# Side-chain replacements in a minibinder against a bacterial RNase III domain-containing protein

Target, a bacterial RNase III domain-containing protein: MAEQELAWTGDAVLGLFARQHVLARLGRIDTPAFLELTSNGFLSCMGRPTRIEAEIGLVYNREGLAAAFSYIEARLLPTWRTQQSRRARQRSAR

Starting binder: NMSWKEEARELIKKAKGGDEEALKELIEFLGKYNPEAGKILAELVKKGYKKAVKSILGLIEVLAKIAESPEDFADSALGFITFMAAKAAKQ

The two are predicted to dock like this:
Amino acid sequence: MAEQELAWTGDAVLGLFARQHVLARLGRIDTPAFLELTSNGFLSCMGRPTRIEAEIGLVYNREGLAAAFSYIEARLLPTWRTQQSRRARQRSAR
Amino acid sequence: NMSWKEEARELIKKAKGGDEEALKELIEFLGKYNPEAGKILAELVKKGYKKAVKSILGLIEVLAKIAESPEDFADSALGFITFMAAKAAKQ
Repeated sequence: MAEQELAWTGDAVLGLFARQHVLARLGRIDTPAFLELTSNGFLSCMGRPTRIEAEIGLVYNREGLAAAFSYIEARLLPTWRTQQSRRARQRSAR
Repeated sequence: NMSWKEEARELIKKAKGGDEEALKELIEFLGKYNPEAGKILAELVKKGYKKAVKSILGLIEVLAKIAESPEDFADSALGFITFMAAKAAKQ
């Protein structure tokens, strides 16, 4: 399966995860937080965005949705939390 | 001559079929380009985490088709190996 086809699937899985995560964490729809977690800018912190999405799609295809969510949590979420904390401190310091 | 992709895929296929020497060669291949990937996979094999190893082999078989270089392959494989090792430790 080509990288772009895997990333197509992985993009959908990442989008679902991000929406659920934002709702759980913030208690509301927050489009900026969702876009940030799924953005190429954020993904580029860990590698090529298309490859990251392809890895998610690959885990989904072979190990299922729960495993794919766990992979996203392990791979991406720590960096996202660090960036959210940094931005909160920057807003407070103004 | 066989490309690194063809060699990696052949080793993975044989390892999936139970070829212990192919699995050892695959660990050495990964370790050549990313020592941590080779180390952790070898530890999983030594500890008898057969399910995790089988899952890793399935993931990296597809990865070998899309990776741009042996370094790229080993680096991405480390991500899957680490994830599977952590998952195995929780169960």

All structures and effects described here were model-based predictions, and none was tested experimentally.

## 1. Lys65Glu/Phe80Ile

With Lys65Glu/Phe80Ile installed, the mutant was predicted to be a superior binder, and it became the parent sequence. Phe80, in the binder's fifth helix, had lain against target Glu55, Leu58, Val59 and Tyr71, whereas the smaller isoleucine kept only Tyr71. Position 65 made no lasting contact with either charge.

Elsewhere, binder Leu63 reached target Leu58, and binder Lys16 no longer sat near the similarly charged target Arg62, although binder Ser55 lost its hydrogen bond to target Glu63. A smaller side chain may have let the helices settle better, but neither replacement could be credited alone.

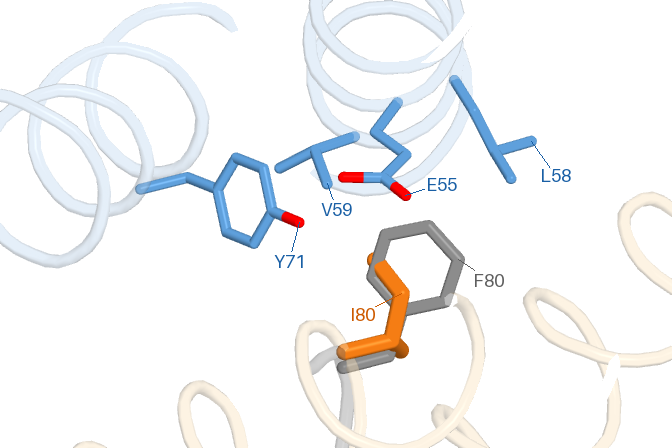
Phe80Ile, with the old side chain in gray, the new one in orange, and target Glu55, Leu58, Val59 and Tyr71 in blue. Each close-up shows one of several predicted models, with close polar atoms joined by dashes; the text follows the consensus of the predictions, so the two can differ.

## 2. Phe83Leu

Once Phe83Leu was introduced, the modelled interaction with the target weakened sharply, so the parent sequence was kept. The phenylalanine, also in the fifth helix, had covered target Ala67, Ser70 and Tyr71, but leucine reached only Ala67. A salt bridge gained between binder Glu68 and target Arg48 did not make up the loss. This patch seemed to need a broader side chain than leucine.

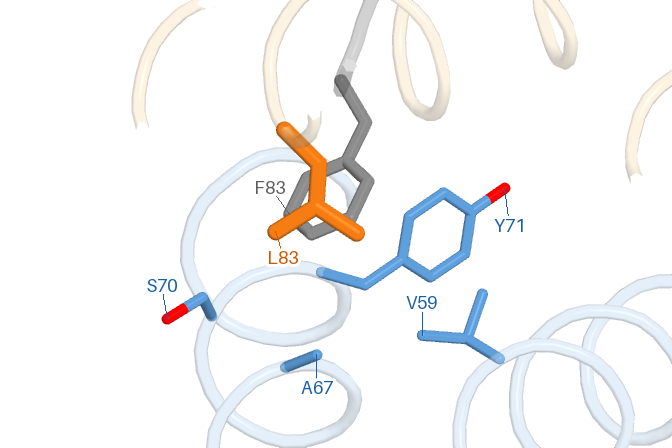
Phe83Leu beside target Val59, Ala67, Ser70 and Tyr71.

## 3. Leu63Ile/Asp72Val

The Leu63Ile/Asp72Val mutant was expected to bind far less avidly than the parent sequence and was set aside. Ile63, in the fourth helix, kept the contact with target Leu58 and added Glu55. Val72, in the fifth, rested against target Arg51 but could not form the aspartate's salt bridge, and binder Glu68 paired with target Arg48 and Arg51.

Removing a negative charge beside the arginine may have been costly. Both new residues were also beta-branched, a shape less suited to helices, and the two replacements were not separated.

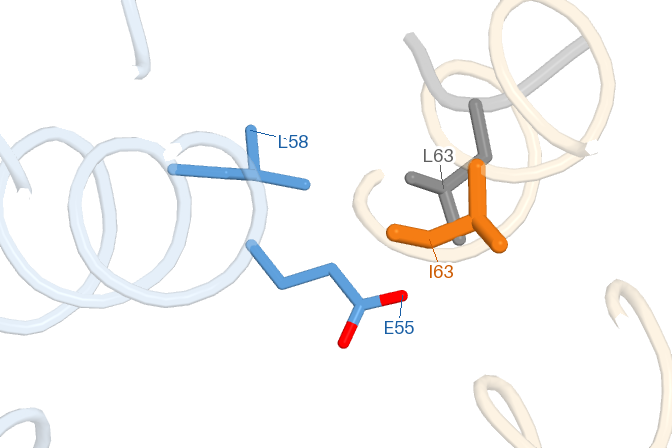
Leu63Ile beside target Glu55 and Leu58.

## 4. Glu20Lys

With Glu20Lys installed, the mutant was computed to be a roughly equivalent binder and was not carried forward. Neither side chain at this second-helix position engaged the target, which probably explained why reversing the charge mattered so little.

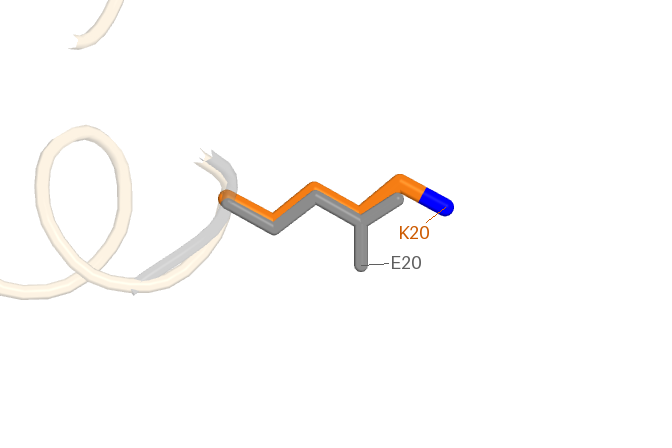
Glu20Lys, with no target residue near enough to be drawn.

## 5. Ser76Ala

After Ser76Ala was introduced, the predicted interaction persisted essentially unaltered, and serine was retained. Its hydroxyl, on the fifth helix, had formed hydrogen bonds with target Arg51 and Glu55. Alanine simply nestled against the same residues, while binder Glu68 and Asp72 gained salt bridges to target Arg48. The hydroxyl thus appeared dispensable when a similarly small side chain took its place.

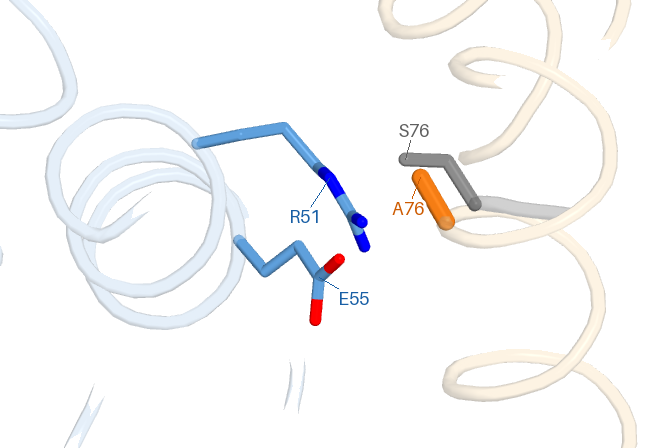
Ser76Ala beside target Arg51 and Glu55.

## 6. Phe83Met

The binder with Phe83Met was predicted to hold the target much less avidly than the parent sequence, which stayed in place. Methionine kept target Ser70 and Tyr71 and exchanged Ala67 for Val59, so lack of reach could hardly explain the drop. Taken with the leucine mutant, this suggested that the patch favored a flat, rigid aromatic ring over an aliphatic or flexible chain.

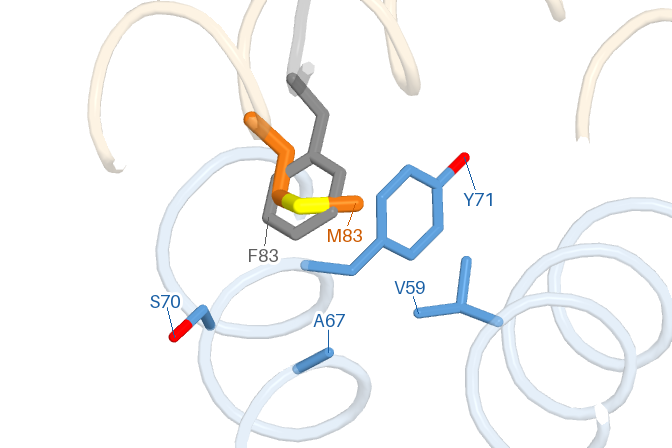
Phe83Met beside target Val59, Ala67, Ser70 and Tyr71.

## 7. Leu59Ala/Ile66Phe

With Leu59Ala/Ile66Phe installed, the model gave an inferior binder, and both fourth-helix replacements were dropped. Leu59 had leaned on target Leu58 and Arg62, which alanine only grazed. Ile66 had met target Glu3 and Arg51, with a backbone hydrogen bond to the latter. Phenylalanine kept Glu3 and gained Leu6 and Ala54, but lost Arg51.

The hydrogen bonds from binder Gly58 and Ser76 to the target also disappeared. Less bulk at one site and more at the other may have shifted the binder, though either replacement could have been responsible.

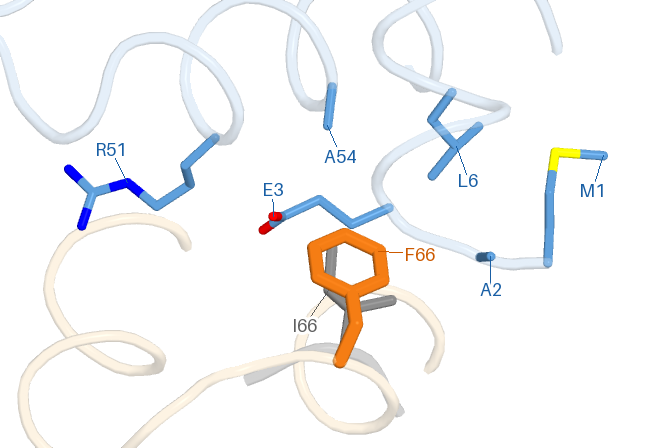
Ile66Phe beside target residues including Glu3, Leu6, Arg51 and Ala54.

## 8. Ser76Phe

Once Ser76Phe was introduced, the computed interaction became far weaker, and the replacement was discarded. Serine had bonded to target Arg51 and Glu55, but the mutant could not be placed reliably on the target, so its contacts were unknown. Because alanine had been tolerated, crowding by the ring was a likelier cause than loss of the hydroxyl.

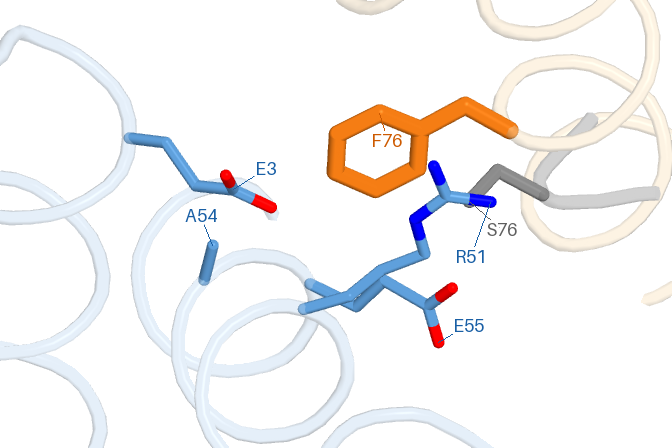
Ser76Phe with target Glu3, Arg51, Ala54 and Glu55.

## 9. Leu44Val

The Leu44Val mutant was expected to bind more avidly than the parent sequence and took its place. Neither leucine nor valine at this third-helix position maintained contact with the target, so the contacts did not explain the gain. An effect on the binder's own packing was one possibility.

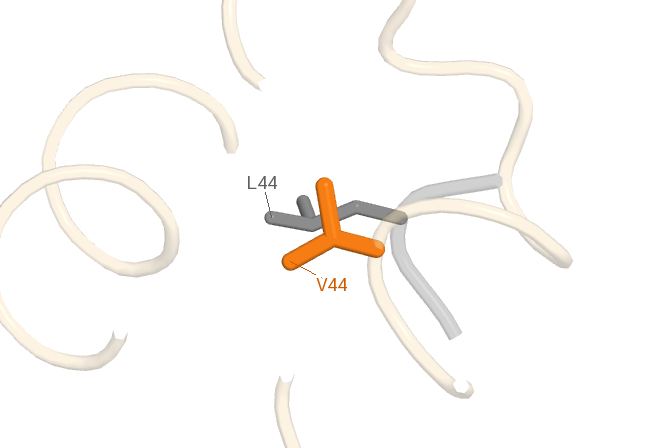
Leu44Val, with no target residue within drawing distance.

## 10. Gly79Pro

With Gly79Pro installed, the mutant was predicted to be a superior binder and became the parent sequence. Gly79, in the fifth helix, had only brushed target Tyr71 and Arg75. Proline sat firmly against Arg75, while binder Ser76 lost its hydrogen bond to target Glu55. Proline usually strains a helix, but here its compact ring may have filled space left by glycine and restrained the backbone in a useful shape.

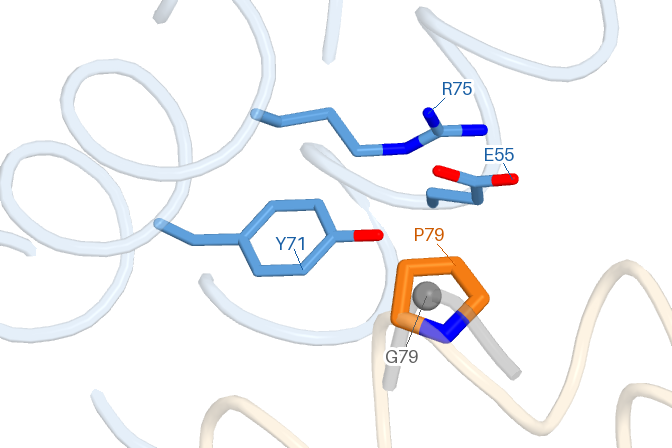
Gly79Pro beside target Glu55, Tyr71 and Arg75.

## 11. Glu20Lys/Lys54Glu

When Glu20Lys/Lys54Glu was introduced, the modelled interaction remained about the same, and neither replacement was kept. These opposite reversals, in the second and fourth helices, preserved the binder's net charge. Neither position made persistent contact with the target before or after.

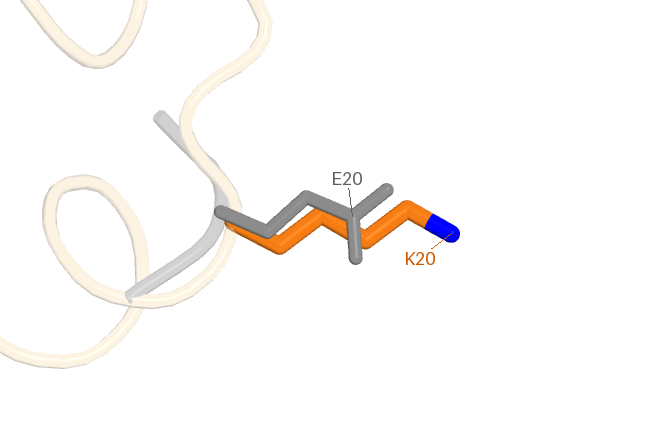
The Glu20Lys replacement of this pair, with no target residue close enough to show.

## 12. Gly17Lys

The binder with Gly17Lys was computed to bind about as avidly as the parent sequence, which was retained. At the end of the first helix, glycine had no regular partner on the target, and the long, positively charged lysine found none either.

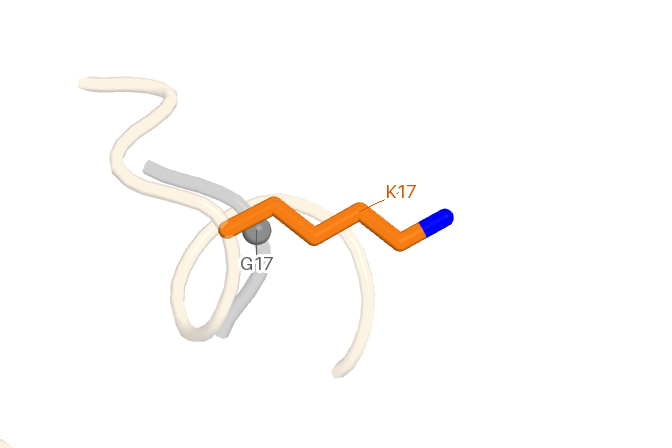
Gly17Lys, too far from the target for any of its residues to be drawn.

## 13. Glu20Lys

With Glu20Lys installed alone in the current parent sequence, the prediction was again for an equivalent binder, and glutamate stayed. Position 20 still lay outside the interface, where either charge seemed acceptable.

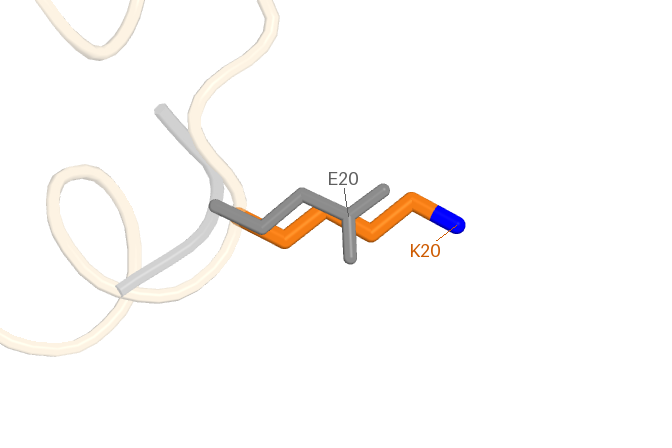
Glu20Lys, with no target residue in range.

## 14. Val53Ile

Once Val53Ile was introduced, the predicted interaction was practically unchanged, so valine was kept. Although it belonged to the fourth helix, position 53 did not engage the target with either residue, and the extra methylene brought no evident benefit.

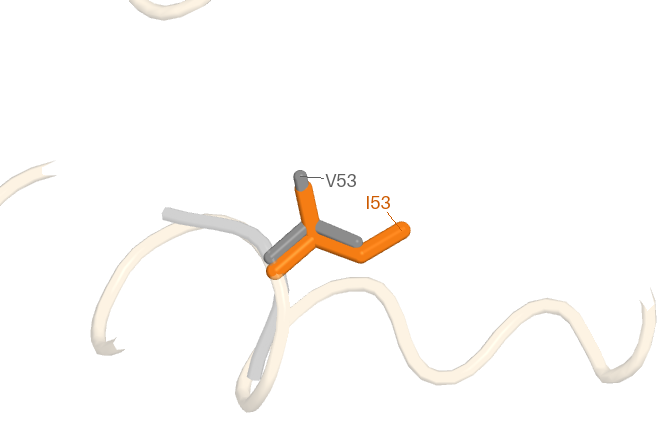
Val53Ile, with no target residue near enough to appear.

## 15. Met84Leu

The Met84Leu mutant was expected to bind about as avidly as the parent sequence and was not adopted. Methionine, in the fifth helix, had only skimmed target Glu63, and leucine lost even that contact. Unlike neighboring binder Phe83, this residue appeared to contribute little.

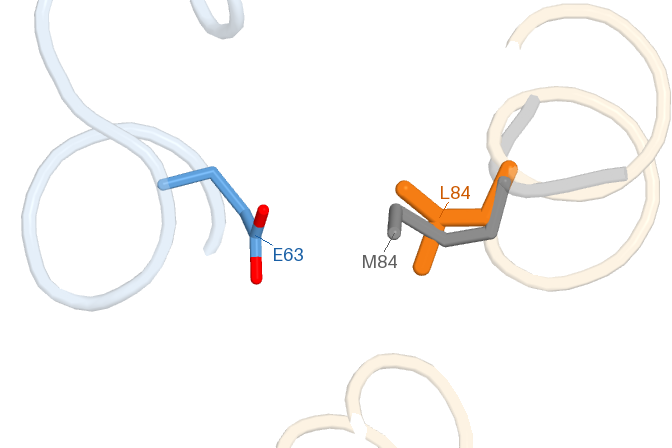
Met84Leu near target Glu63.

## 16. Ser76Pro

With Ser76Pro installed, the mutant was predicted to be a far inferior binder, and the parent sequence stood. Serine had retained a hydrogen bond to target Arg51, whereas the proline mutant yielded no trustworthy bound arrangement. Given the tolerance for alanine, the missing hydroxyl was an unlikely cause. Proline lacks a backbone amide hydrogen and may have distorted the helix, especially with binder Pro79 only a turn away.

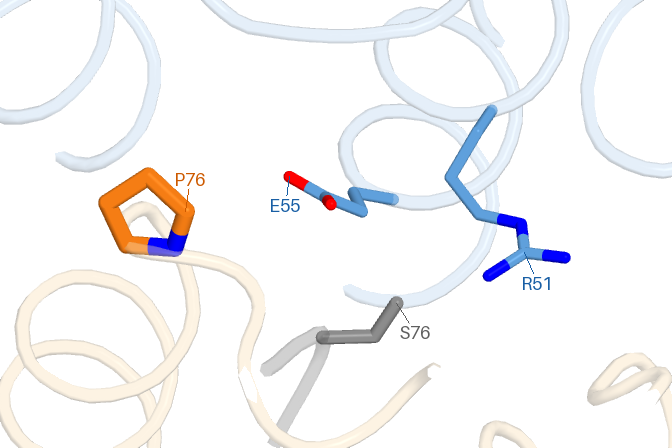
Ser76Pro laid onto the parent sequence's pose, beside target Arg51 and Glu55.

## 17. Ile66Leu

After Ile66Leu was introduced, the computed interaction held roughly steady, and isoleucine was retained. It had rested against target Glu3 and Arg51. Leucine lay against Ala2 and Glu3 and formed a backbone hydrogen bond with Arg51, suggesting that either medium-sized aliphatic side chain could serve.

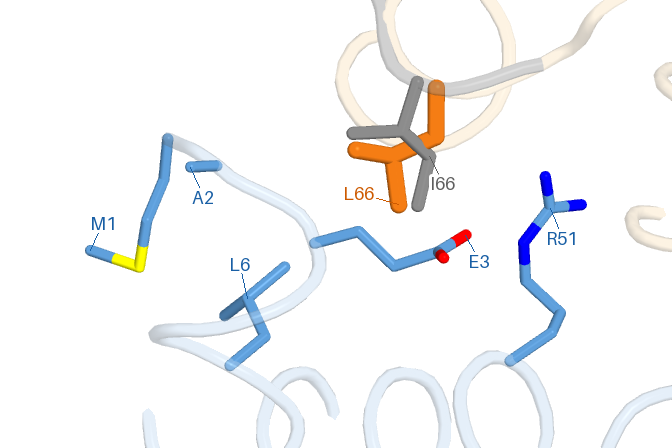
Ile66Leu beside target residues including Ala2, Glu3 and Arg51.

## The final design and the target's preferences

The best design carried Leu44Val, Lys65Glu, Gly79Pro and Phe80Ile. It was predicted to bind far better than the starting binder, with a confidently modelled interface.

Final binder: NMSWKEEARELIKKAKGGDEEALKELIEFLGKYNPEAGKILAEVVKKGYKKAVKSILGLIEVLAEIAESPEDFADSALPIITFMAAKAAKQ

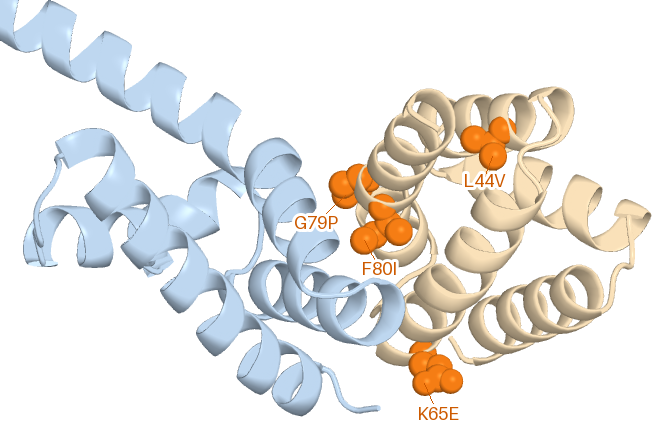
The final complex, with the target in pale blue, the binder in pale orange and the side chains that differ from the start as orange spheres.

The predictions favored an interface carried by the binder's fourth and fifth helices. On the fourth, aliphatic Leu59, Val62 and Leu63 gathered around target Leu58, and isoleucine or leucine at position 66 met target Glu3. On the fifth, they favored aromatic Phe83 over target Ala67, Ser70 and Tyr71, and compact Pro79 against target Arg75. Ile80 lay against target Tyr71, although its benefit was seen only together with Glu65.

Among the polar contacts, binder Asp72 paired with target Arg51, and binder Ser55 again bonded to target Glu63. Binder position 76 suited a small, helix-compatible residue, either serine or alanine. Away from the interface, Val44 helped for unexplained reasons, while the charge changes at binder positions 17, 20 and 54 made little difference.

The predictions argued against leucine or methionine at binder position 83, phenylalanine or proline at 76, and the pairs Leu63Ile/Asp72Val and Leu59Ala/Ile66Phe. Salt bridges gained with target Arg48 never accompanied an improvement, so close fit around target Leu58, Tyr71 and Arg75 appeared to matter more than extra charge pairs.